The target is the ABM domain-containing protein from the fungus Exophiala: MPIPVLVTVYPESDKVSRVEELVKWVTEEVRKNEPAVSDYRSYEGRGDEPEHTVFMIFFHIENEEELHKRKSLPHHQHIAKVTDEEQLMRRPLKYVVLNGLTQWSR

The starting binder is a nanobody: QVQLQESGGGLVQAGGSLRLSCAASAAISGYYYGGWYRQAPGKERAAAAAAWGSGKTWAADSVKGRFTISRDNAKNTVYLQMNSLKPEDTAVYYCAAGDSMFGPPDYWGQGTQVTVSS

Predicted starting complex, target first:
């Protein structure tokens, strides 16, 4: 059964636009190169101050092995390199493996 | 494969200091961290401090100004200097390392207990 995962990205206040650009870029790379990933969506969360801005990325992945394996893929290695070199993050990413609780839809 | 070993934990009085060390069996190259997590009784493991390959560091708000992370790349070792310790800092401290920020840490140490008495 696919595993729901939430990733929270914490850009530096003066790097929000740059990080947004990278989130859009990596979204397309995931679509093209990660068949184990499904139901992928991303959101920008804004507060009253730029230092409160986050990006939240929600997806399903086939299993925990695929979650670990994806880190070695070229687009993930590229993002890791760029985010460090350009000092884009105010703190490390937070990864949460989710457990279903409730759902409904219209 | 990288193996991580923590040392430097123990019992300390409130207001005191400890220095934790995390020795790696191979170089932890310029990926996203070198870091320390902690798990207090009844709580989830949470990131306390991290150092990126570029030299950028981060500390959680609860320890900012009191904890300082540093790296000695020649020794493949990451340090956590913990000053002005409080009873709420009591936890098992884990060294962690990863080569990509797009996933959980790849390597974890066994943990070292830090106990702060009032």
């Amino acid at each position: 059964m696919p595993i729901p995962v939430l990733v929270t990205v914490y850009p530096e206040s003066d790097k929000v636009s740059r990080v947004e650009e990278l989130v859009k870029w990596v979204t397309e790379e995931v679509r093209k190169n990660e068949p184990a990933v499904s139901d992928y969506r991303s959101y920008e969360g804004r507060g009253d101050e730029p230092e409160h801005t986050v990006f939240m990325i929600f997806f399903h992945i086939e299993n925990e092995e695929e979650l670990h394996k994806r880190k070695s893929l070229p687009h993930h290695q590229h993002i890791a390199k760029v985010t460090d070199e350009e000092q884009l993050m105010r703190r490390p990413l937070k990864y949460v493996v989710l457990n279903g609780l409730t759902q409904w839809s219209r | 494969q990288v193996q991580l070993q923590e040392s430097g934990g123990g019992l300390v009085q409130a207001g005191g200091s400890l220095r934790l060390s995390c020795a790696a069996s191979a170089a932890i190259s310029g990926y996203y961290y070198g870091g320390w997590y902690r798990q207090a009784p009844g709580k989830e493991r949470a990131a306390a401090a991290a150092a990126w390959g570029s030299g950028k560091t981060w500390a959680a708000d609860s320890v900012k100004g009191r904890f300082t992370i540093s790296r000695d790349n020649a020794k493949n070792t990451v340090y956590l200097q913990m000053n002005s310790l409080k009873p709420e800092d009591t936890a098992v401290y884990y060294c962690a390392a990863g080569d990509s920020m797009f996933g959980p840490p790849d390597y974890w140490g066994q943990g070292t207990q830090v106990t702060v008495s009032s």

Both chains are numbered sequentially from their first residue, so the nanobody numbers follow no antibody scheme. Every structure and every binding result described here was computed by a model; none was measured in a laboratory.

The site on the target combines a greasy patch (V9, I79, M89, L93) with charged residues around it: E12 and D84 are acidic, K71 is basic. R91 and P92 lie on a neighboring loop. In the starting model, CDR2 of the binder covered that loop with W52 and W58, held D84 through G53 and S54, and paired K56 with E12. CDR3 laid M101 and F102 over the greasy patch, while S100, P104 and D106 gathered around K71. Each variant below was built on the best design so far, called the template.

## W58M and P104R

This variant carried W58M in CDR2 and P104R in CDR3. It came out behind the template in the prediction, so neither mutation was kept. M58 still lay against the target's R91 and P92, as W58 had. P104 had made a backbone H-bond to K71; R104 instead contacted and H-bonded Y95, and S100 lost its contact with K71. One possible reason is that arginine brought positive charge close to the positive K71.

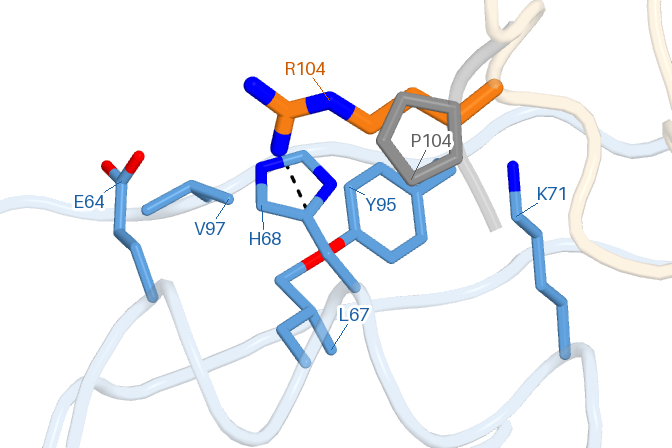
P104R near the target's K71 and Y95, with the old side chain in gray, the new one in orange and the target's residues in blue. Each close-up shows one of several predicted models, with close polar atoms joined by dashes; a bond that most other predictions lack is treated as absent in the text.

## Y31F, F102Y and G103Y

Here Y31F in CDR1 was joined by F102Y and G103Y in CDR3. Predicted affinity stayed about level, and the template was unchanged. Y31 had only grazed Q77 and D84, and F31 lost even that. Y102 gave up H76 but reached A80, keeping I79 and L93. Y103 gained R70, K71, H76 and Y95, with an H-bond to H76. Against this, S100 lost K71 and M101 lost T83 and L93. The gains and losses may have roughly cancelled.

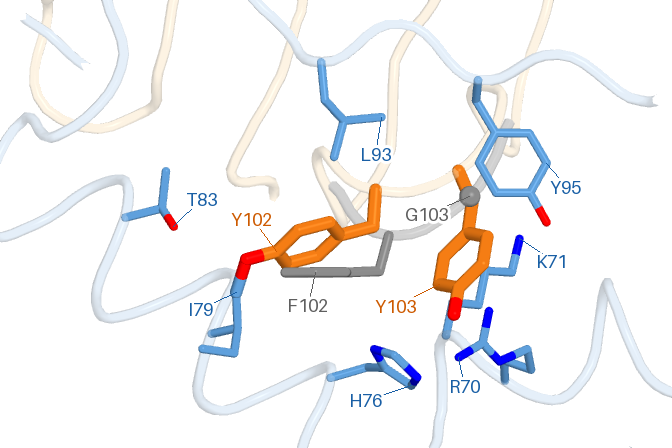
F102Y and G103Y beside the target's R70, K71, H76, I79 and L93.

## S54H

The single mutation S54H changed a CDR2 residue facing D84. It was predicted to weaken binding, and S54 stayed in the template. Both residues made a backbone H-bond to D84, but the serine side chain had added a second H-bond there. H54 replaced that with contacts along D84 and Q87, and M101 lost T83. The likely cost was the serine's small hydroxyl, which had suited the acidic D84.

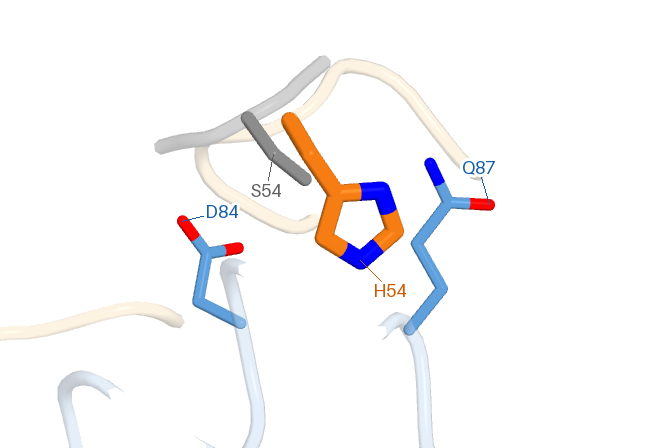
S54H beside the target's D84 and Q87.

## Y33L

Y33L altered a CDR1 residue that had no lasting contact with the target. The variant came out ahead in the prediction, and L33 entered the template. The leucine settled against the target's P92, although M101 lost T83. A greasy side chain meeting a greasy proline is a reasonable explanation for the gain.

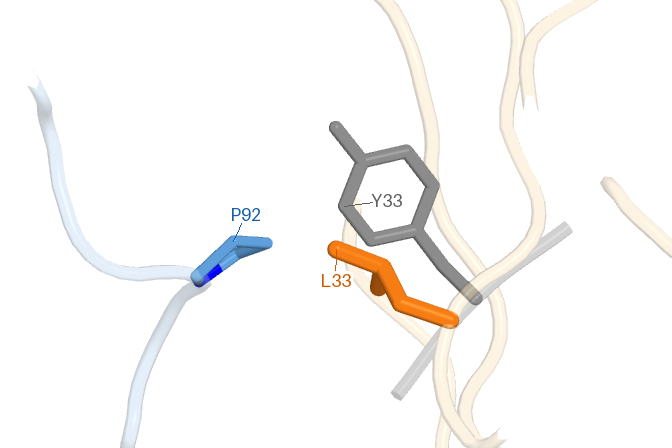
Y33L beside the target's P92.

## D99S

D99S tested a CDR3 residue at the edge of the interface. Predicted affinity hardly moved, so D99 remained. The aspartate had made only slight contacts with K71, Q77 and A80; the serine kept slight ones with K71 and A80. With so little touching the target either way, a flat result is unsurprising.

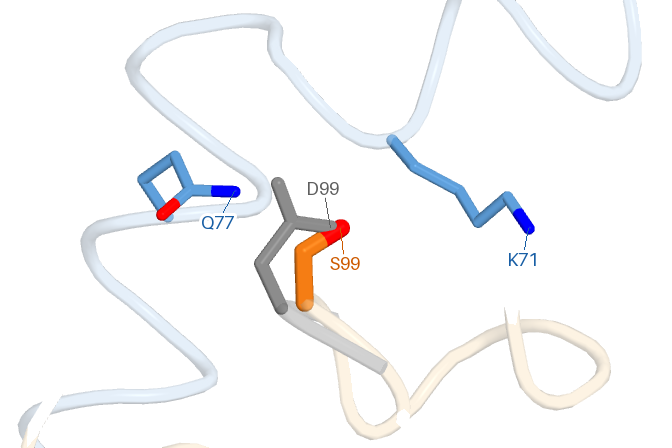
D99S near the target's K71 and Q77.

## M101P and F102W

Two neighbors in CDR3 changed together, M101P and F102W. This variant was predicted to strengthen binding, and both mutations were carried forward. In the template, M101 had touched L93 and F102 had touched H76. P101 moved to A80, while W102 spread over V9, I79, M89 and L93. The tryptophan side chain also H-bonded T83 and the backbone of I79, and its own backbone H-bonded Y95. Elsewhere, S54 gained contact with D84, and D106 an H-bond to H68. A large aromatic ring that can also H-bond seems well matched to this patch, but the two mutations were not separated.

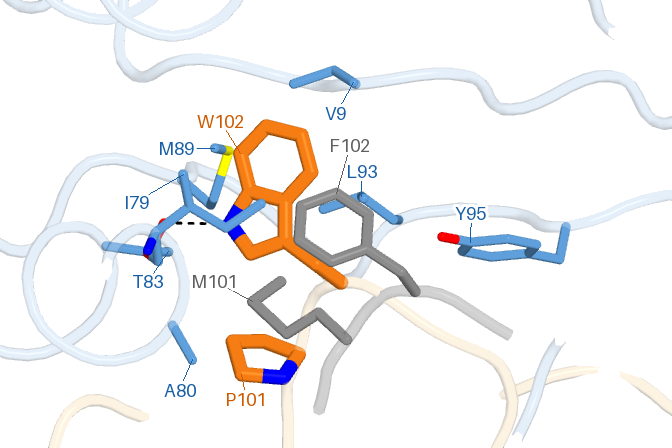
M101P and F102W among the target's V9, I79, A80, T83, M89 and L93.

## Y32R, G34L, W58Y and D99E

Four mutations came together: Y32R and G34L in CDR1, W58Y in CDR2 and D99E in CDR3. Predicted affinity rose, and all four joined the template. R32 formed a salt bridge with D84 and lay along A80 and K81, where Y32 had made no lasting contact. Y58 held R91 and P92 just as W58 had. L34 did not reach the target, and E99 only skimmed A80. A50 gained P92, K56 gained contact with E12, and S54 gained an H-bond to the backbone of D84. Y31 lost A80 and K81, and S100 lost K71. The new opposite-charge pair at D84 may have helped, though nothing here isolates it.

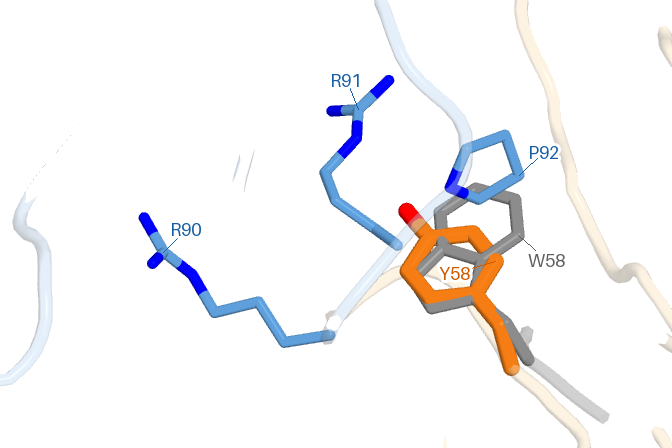
W58Y beside the target's R90, R91 and P92.

## R32H, L33F, G103Y and D106V

This variant combined R32H and L33F in CDR1 with G103Y and D106V in CDR3. It fell far behind in the prediction, and the template stood. H32 kept an H-bond to D84 but lost the salt bridge and the contact with A80. F33 still met P92, though A50 no longer did. Y103 gained R70, K71, H76 and Y95, with H-bonds to R70 and H76. V106 touched K71 but could not replace the aspartate's salt bridge. Weakened charge pairing at D84 and K71 is the likeliest explanation, with the shares unknown.

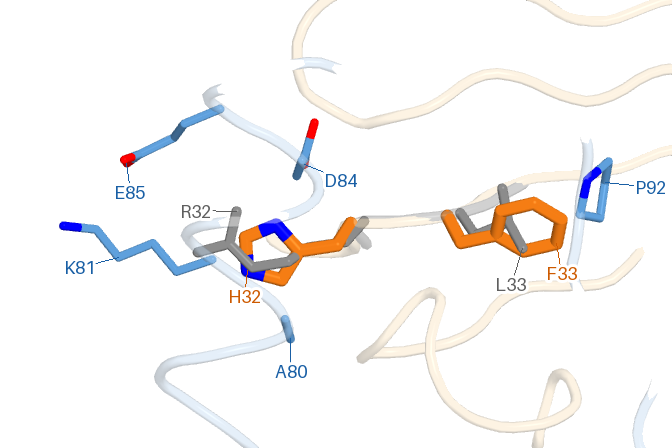
R32H and L33F near the target's A80, K81, D84 and P92.

## W52F

W52F exchanged one aromatic for another in CDR2. Alone, it was predicted to weaken binding, so W52 remained. F52 kept R91 and P92 but lost M89, and S54 lost its H-bond to the backbone of D84. Phenylalanine's smaller ring probably covered less of the target in this setting.

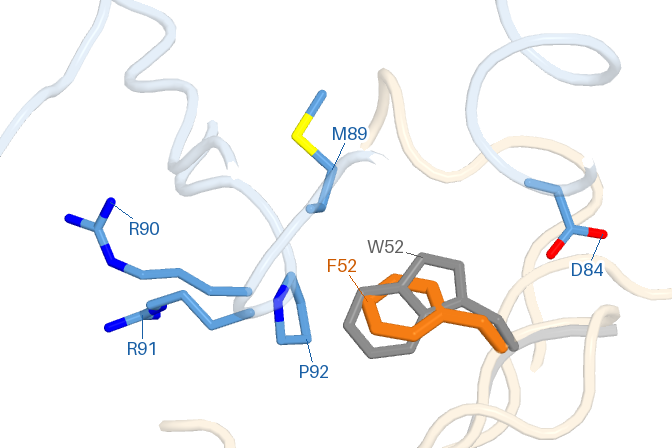
W52F beside the target's M89, R91 and P92.

## P105M

P105M replaced a CDR3 residue that was not in contact with the target. The prediction put it level with the template, which kept P105. M105 found no lasting contact either, so the contacts offer no reason to expect a change.

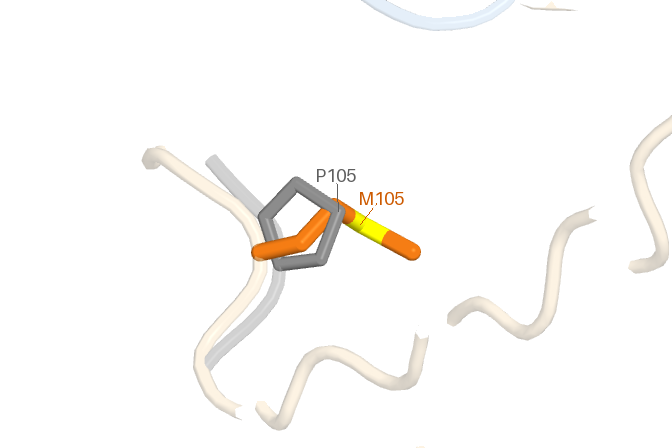
P105M, with no target residue close enough to be drawn.

## W52F, K56R and P101M

W52F returned, now with K56R in CDR2 and P101M in CDR3. The variant came out behind, and none of the three was kept. F52 again lost M89. R56 retained its salt bridge with E12, its contact with Q87 and its H-bond to the backbone of M89, but touched less of E12. M101 traded A80 for M89 while keeping T83. Around D84, R32 lost its salt bridge and S54 lost both side-chain H-bonds. That loss of polar contacts fits the result, but no single mutation can be blamed.

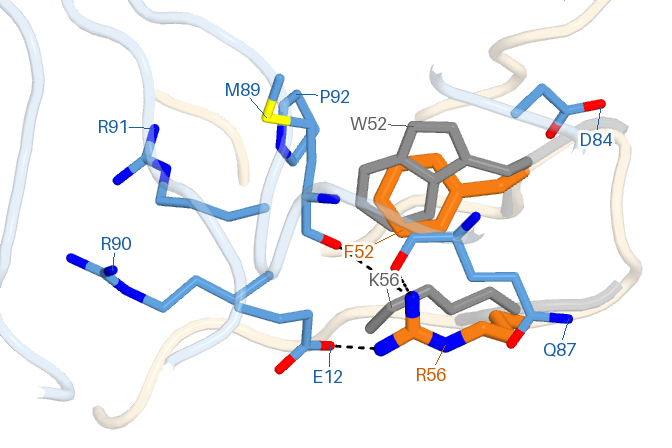
W52F and K56R near the target's E12, Q87, M89, R91 and P92.

## G53D, E99N, P101K and D106E

This variant set G53D in CDR2 alongside E99N, P101K and D106E in CDR3. Predicted affinity fell sharply, and the template was retained. D53 lost the glycine's backbone H-bond to D84 and placed a second negative charge close to it. K101 did form a salt bridge with D84, but gave up A80 and T83. E106 touched K71 without the salt bridge D106 had made, N99 lost its slight contact with A80, and R32 lost A80 too. Repulsion between D53 and D84 is a plausible contributor.

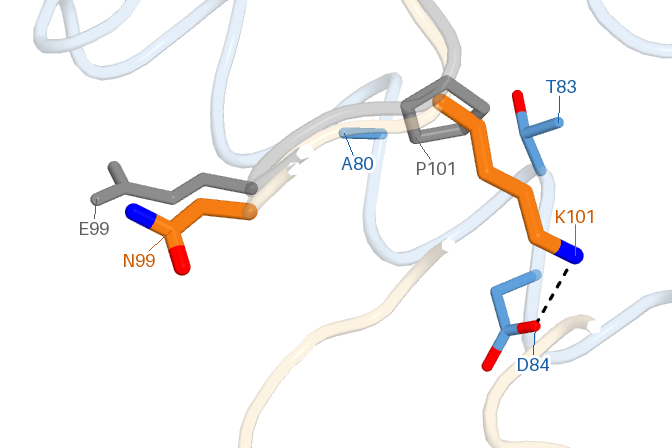
E99N and P101K near the target's A80, T83 and D84.

## R32Y, W52F, E99D and W102F

Four mutations were combined: R32Y in CDR1, W52F in CDR2, and E99D and W102F in CDR3. The variant ranked far below the template, which did not change. Y32 still lay along A80, K81 and D84, but without the salt bridge. F52 this time kept M89, R91 and P92. F102 held I79, T83, M89 and L93, yet lost V9 and the tryptophan's H-bonds to T83 and the backbone of I79. D99 made no lasting contact, P101 lost T83, and S54 lost its H-bond to the backbone of D84. The missing charge at 32 and missing H-bonds at 102 may both have counted.

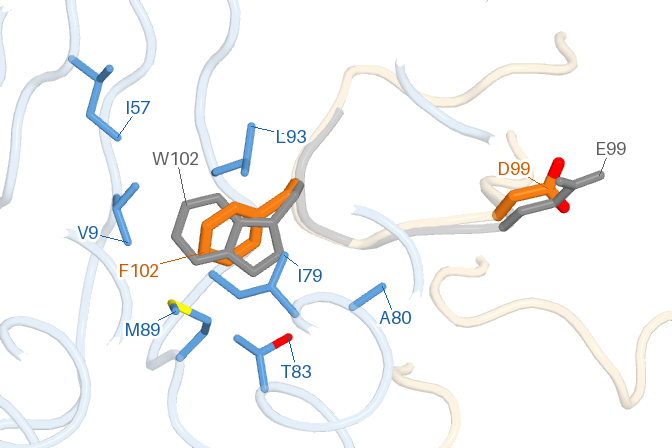
E99D and W102F among the target's V9, I79, T83, M89 and L93.

## W52F, G98A and P105M

W52F appeared once more, with G98A and P105M in CDR3. The variant was predicted to bind more strongly than the template, and all three mutations were adopted. F52 kept M89, R91 and P92. A98 and M105 made only slight contacts, with K71 and H68. Nearby, S100 regained K71, P104 reached L67, and the backbone of G103 H-bonded Y95. S54 lost its H-bond to the backbone of D84, and W102 some contact with T83. The fuller CDR3 contacts may explain the gain. W52F had trailed alone and P105M had been neutral, so the benefit lies with G98A or the combination.

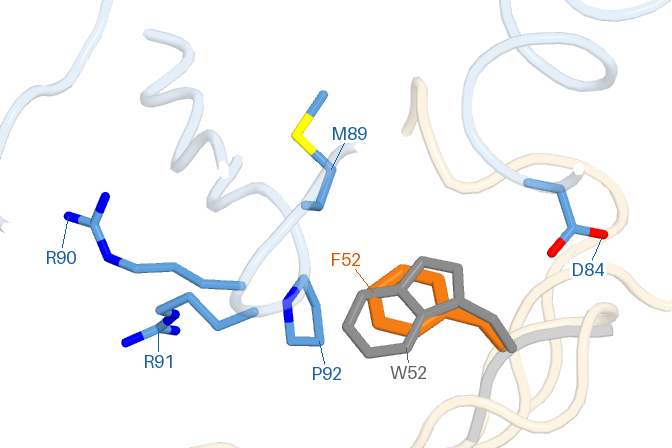
W52F beside the target's M89, R91 and P92.

## L33I and W102Y

L33I in CDR1 was paired with W102Y in CDR3. Predicted affinity dropped by a wide margin, and the template held. I33 still met P92. Y102 kept I79 and L93 and touched A80 and T83, but lost V9, M89 and the H-bond to T83. P101 lost T83, while D106 lost its H-bond to H68 and its packing against K71. Tyrosine's smaller ring probably covered the greasy patch less well.

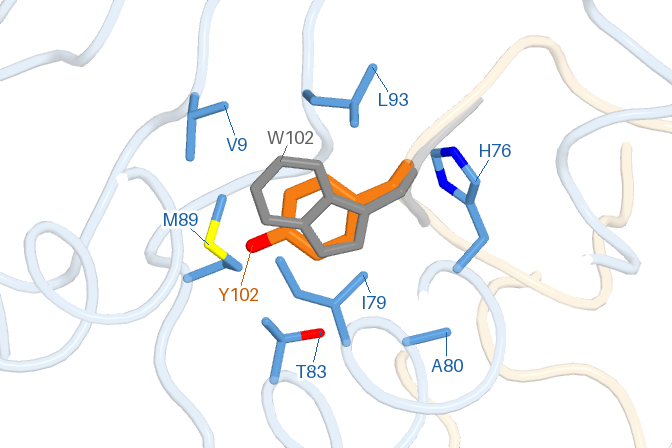
W102Y among the target's V9, I79, A80, T83, M89 and L93.

## P101S

P101S changed the CDR3 residue beside W102. The variant was predicted to bind about as well as the template, and P101 was kept. The proline had rested on A80 and T83; the serine made only light contacts with A80, T83, D84 and L93. G53 and S54 also lost their backbone H-bonds to D84. The contacts alone would suggest a loss, so they do not explain the level result.

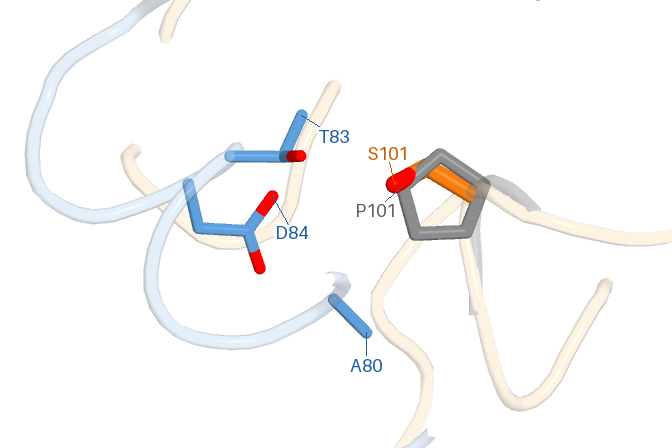
P101S near the target's A80, T83 and D84.

## S54T

S54T revisited the CDR2 residue facing D84. Predicted affinity was essentially unchanged, and S54 stayed. T54 reproduced the backbone H-bond, the side-chain H-bond and the packing against D84. Threonine carries the same hydroxyl as serine, which fits the matching outcome.

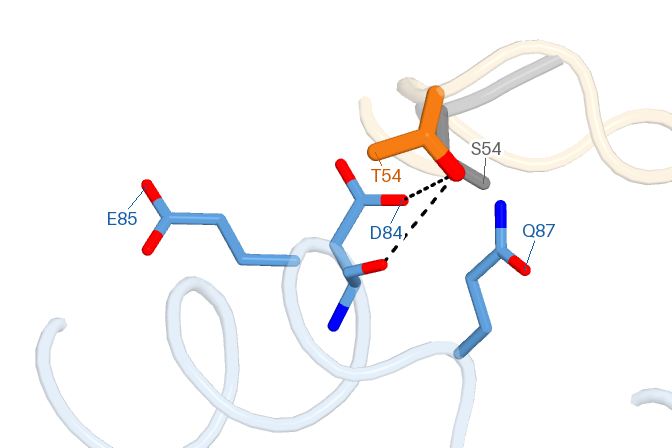
S54T near the target's D84, E85 and Q87.

## The final design

The best design overall was the variant that brought in W52F, G98A and P105M, on top of the mutations kept earlier. It is predicted to bind far better than the starting nanobody, through an interface the model places with confidence: QVQLQESGGGLVQAGGSLRLSCAASAAISGYRLLGWYRQAPGKERAAAAAAFGSGKTYAADSVKGRFTISRDNAKNTVYLQMNSLKPEDTAVYYCAAAESPWGPMDYWGQGTQVTVSS

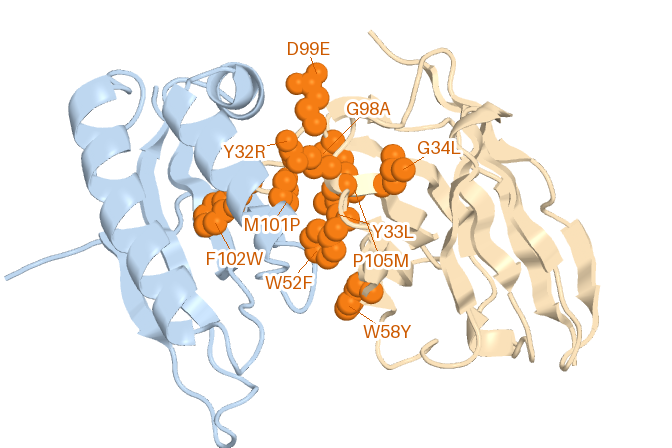
The whole final complex, with the target in pale blue, the binder in pale orange and the side chains that differ from the start as orange spheres.

## What this target wants from a binder

The predictions favor a large aromatic at 102, over V9, I79, M89 and L93. Tryptophan arrived with M101P, and replacing it with phenylalanine or tyrosine accompanied large losses, always beside other mutations.

Around the acidic D84, they favor a small hydroxyl at 54: serine and threonine tied, while histidine trailed. Glycine at 53 and arginine at 32 also look suitable, though their replacements were tested only in groups. K56 pairs with E12, and D106 with K71; changes at either appeared only in losing groups.

On the loop at R91 and P92, leucine at 33 helped on its own, and aromatics served at 52 and 58. The choice at 52 depended on context, since phenylalanine lost alone but gained alongside G98A and P105M.

Positions 99 and 105 tolerated single changes, as did 101 with serine. The predictions advise against an acid near D84, positive charge near K71, and loss of the charged partners at 32 and 106, though each of these warnings comes from grouped mutations.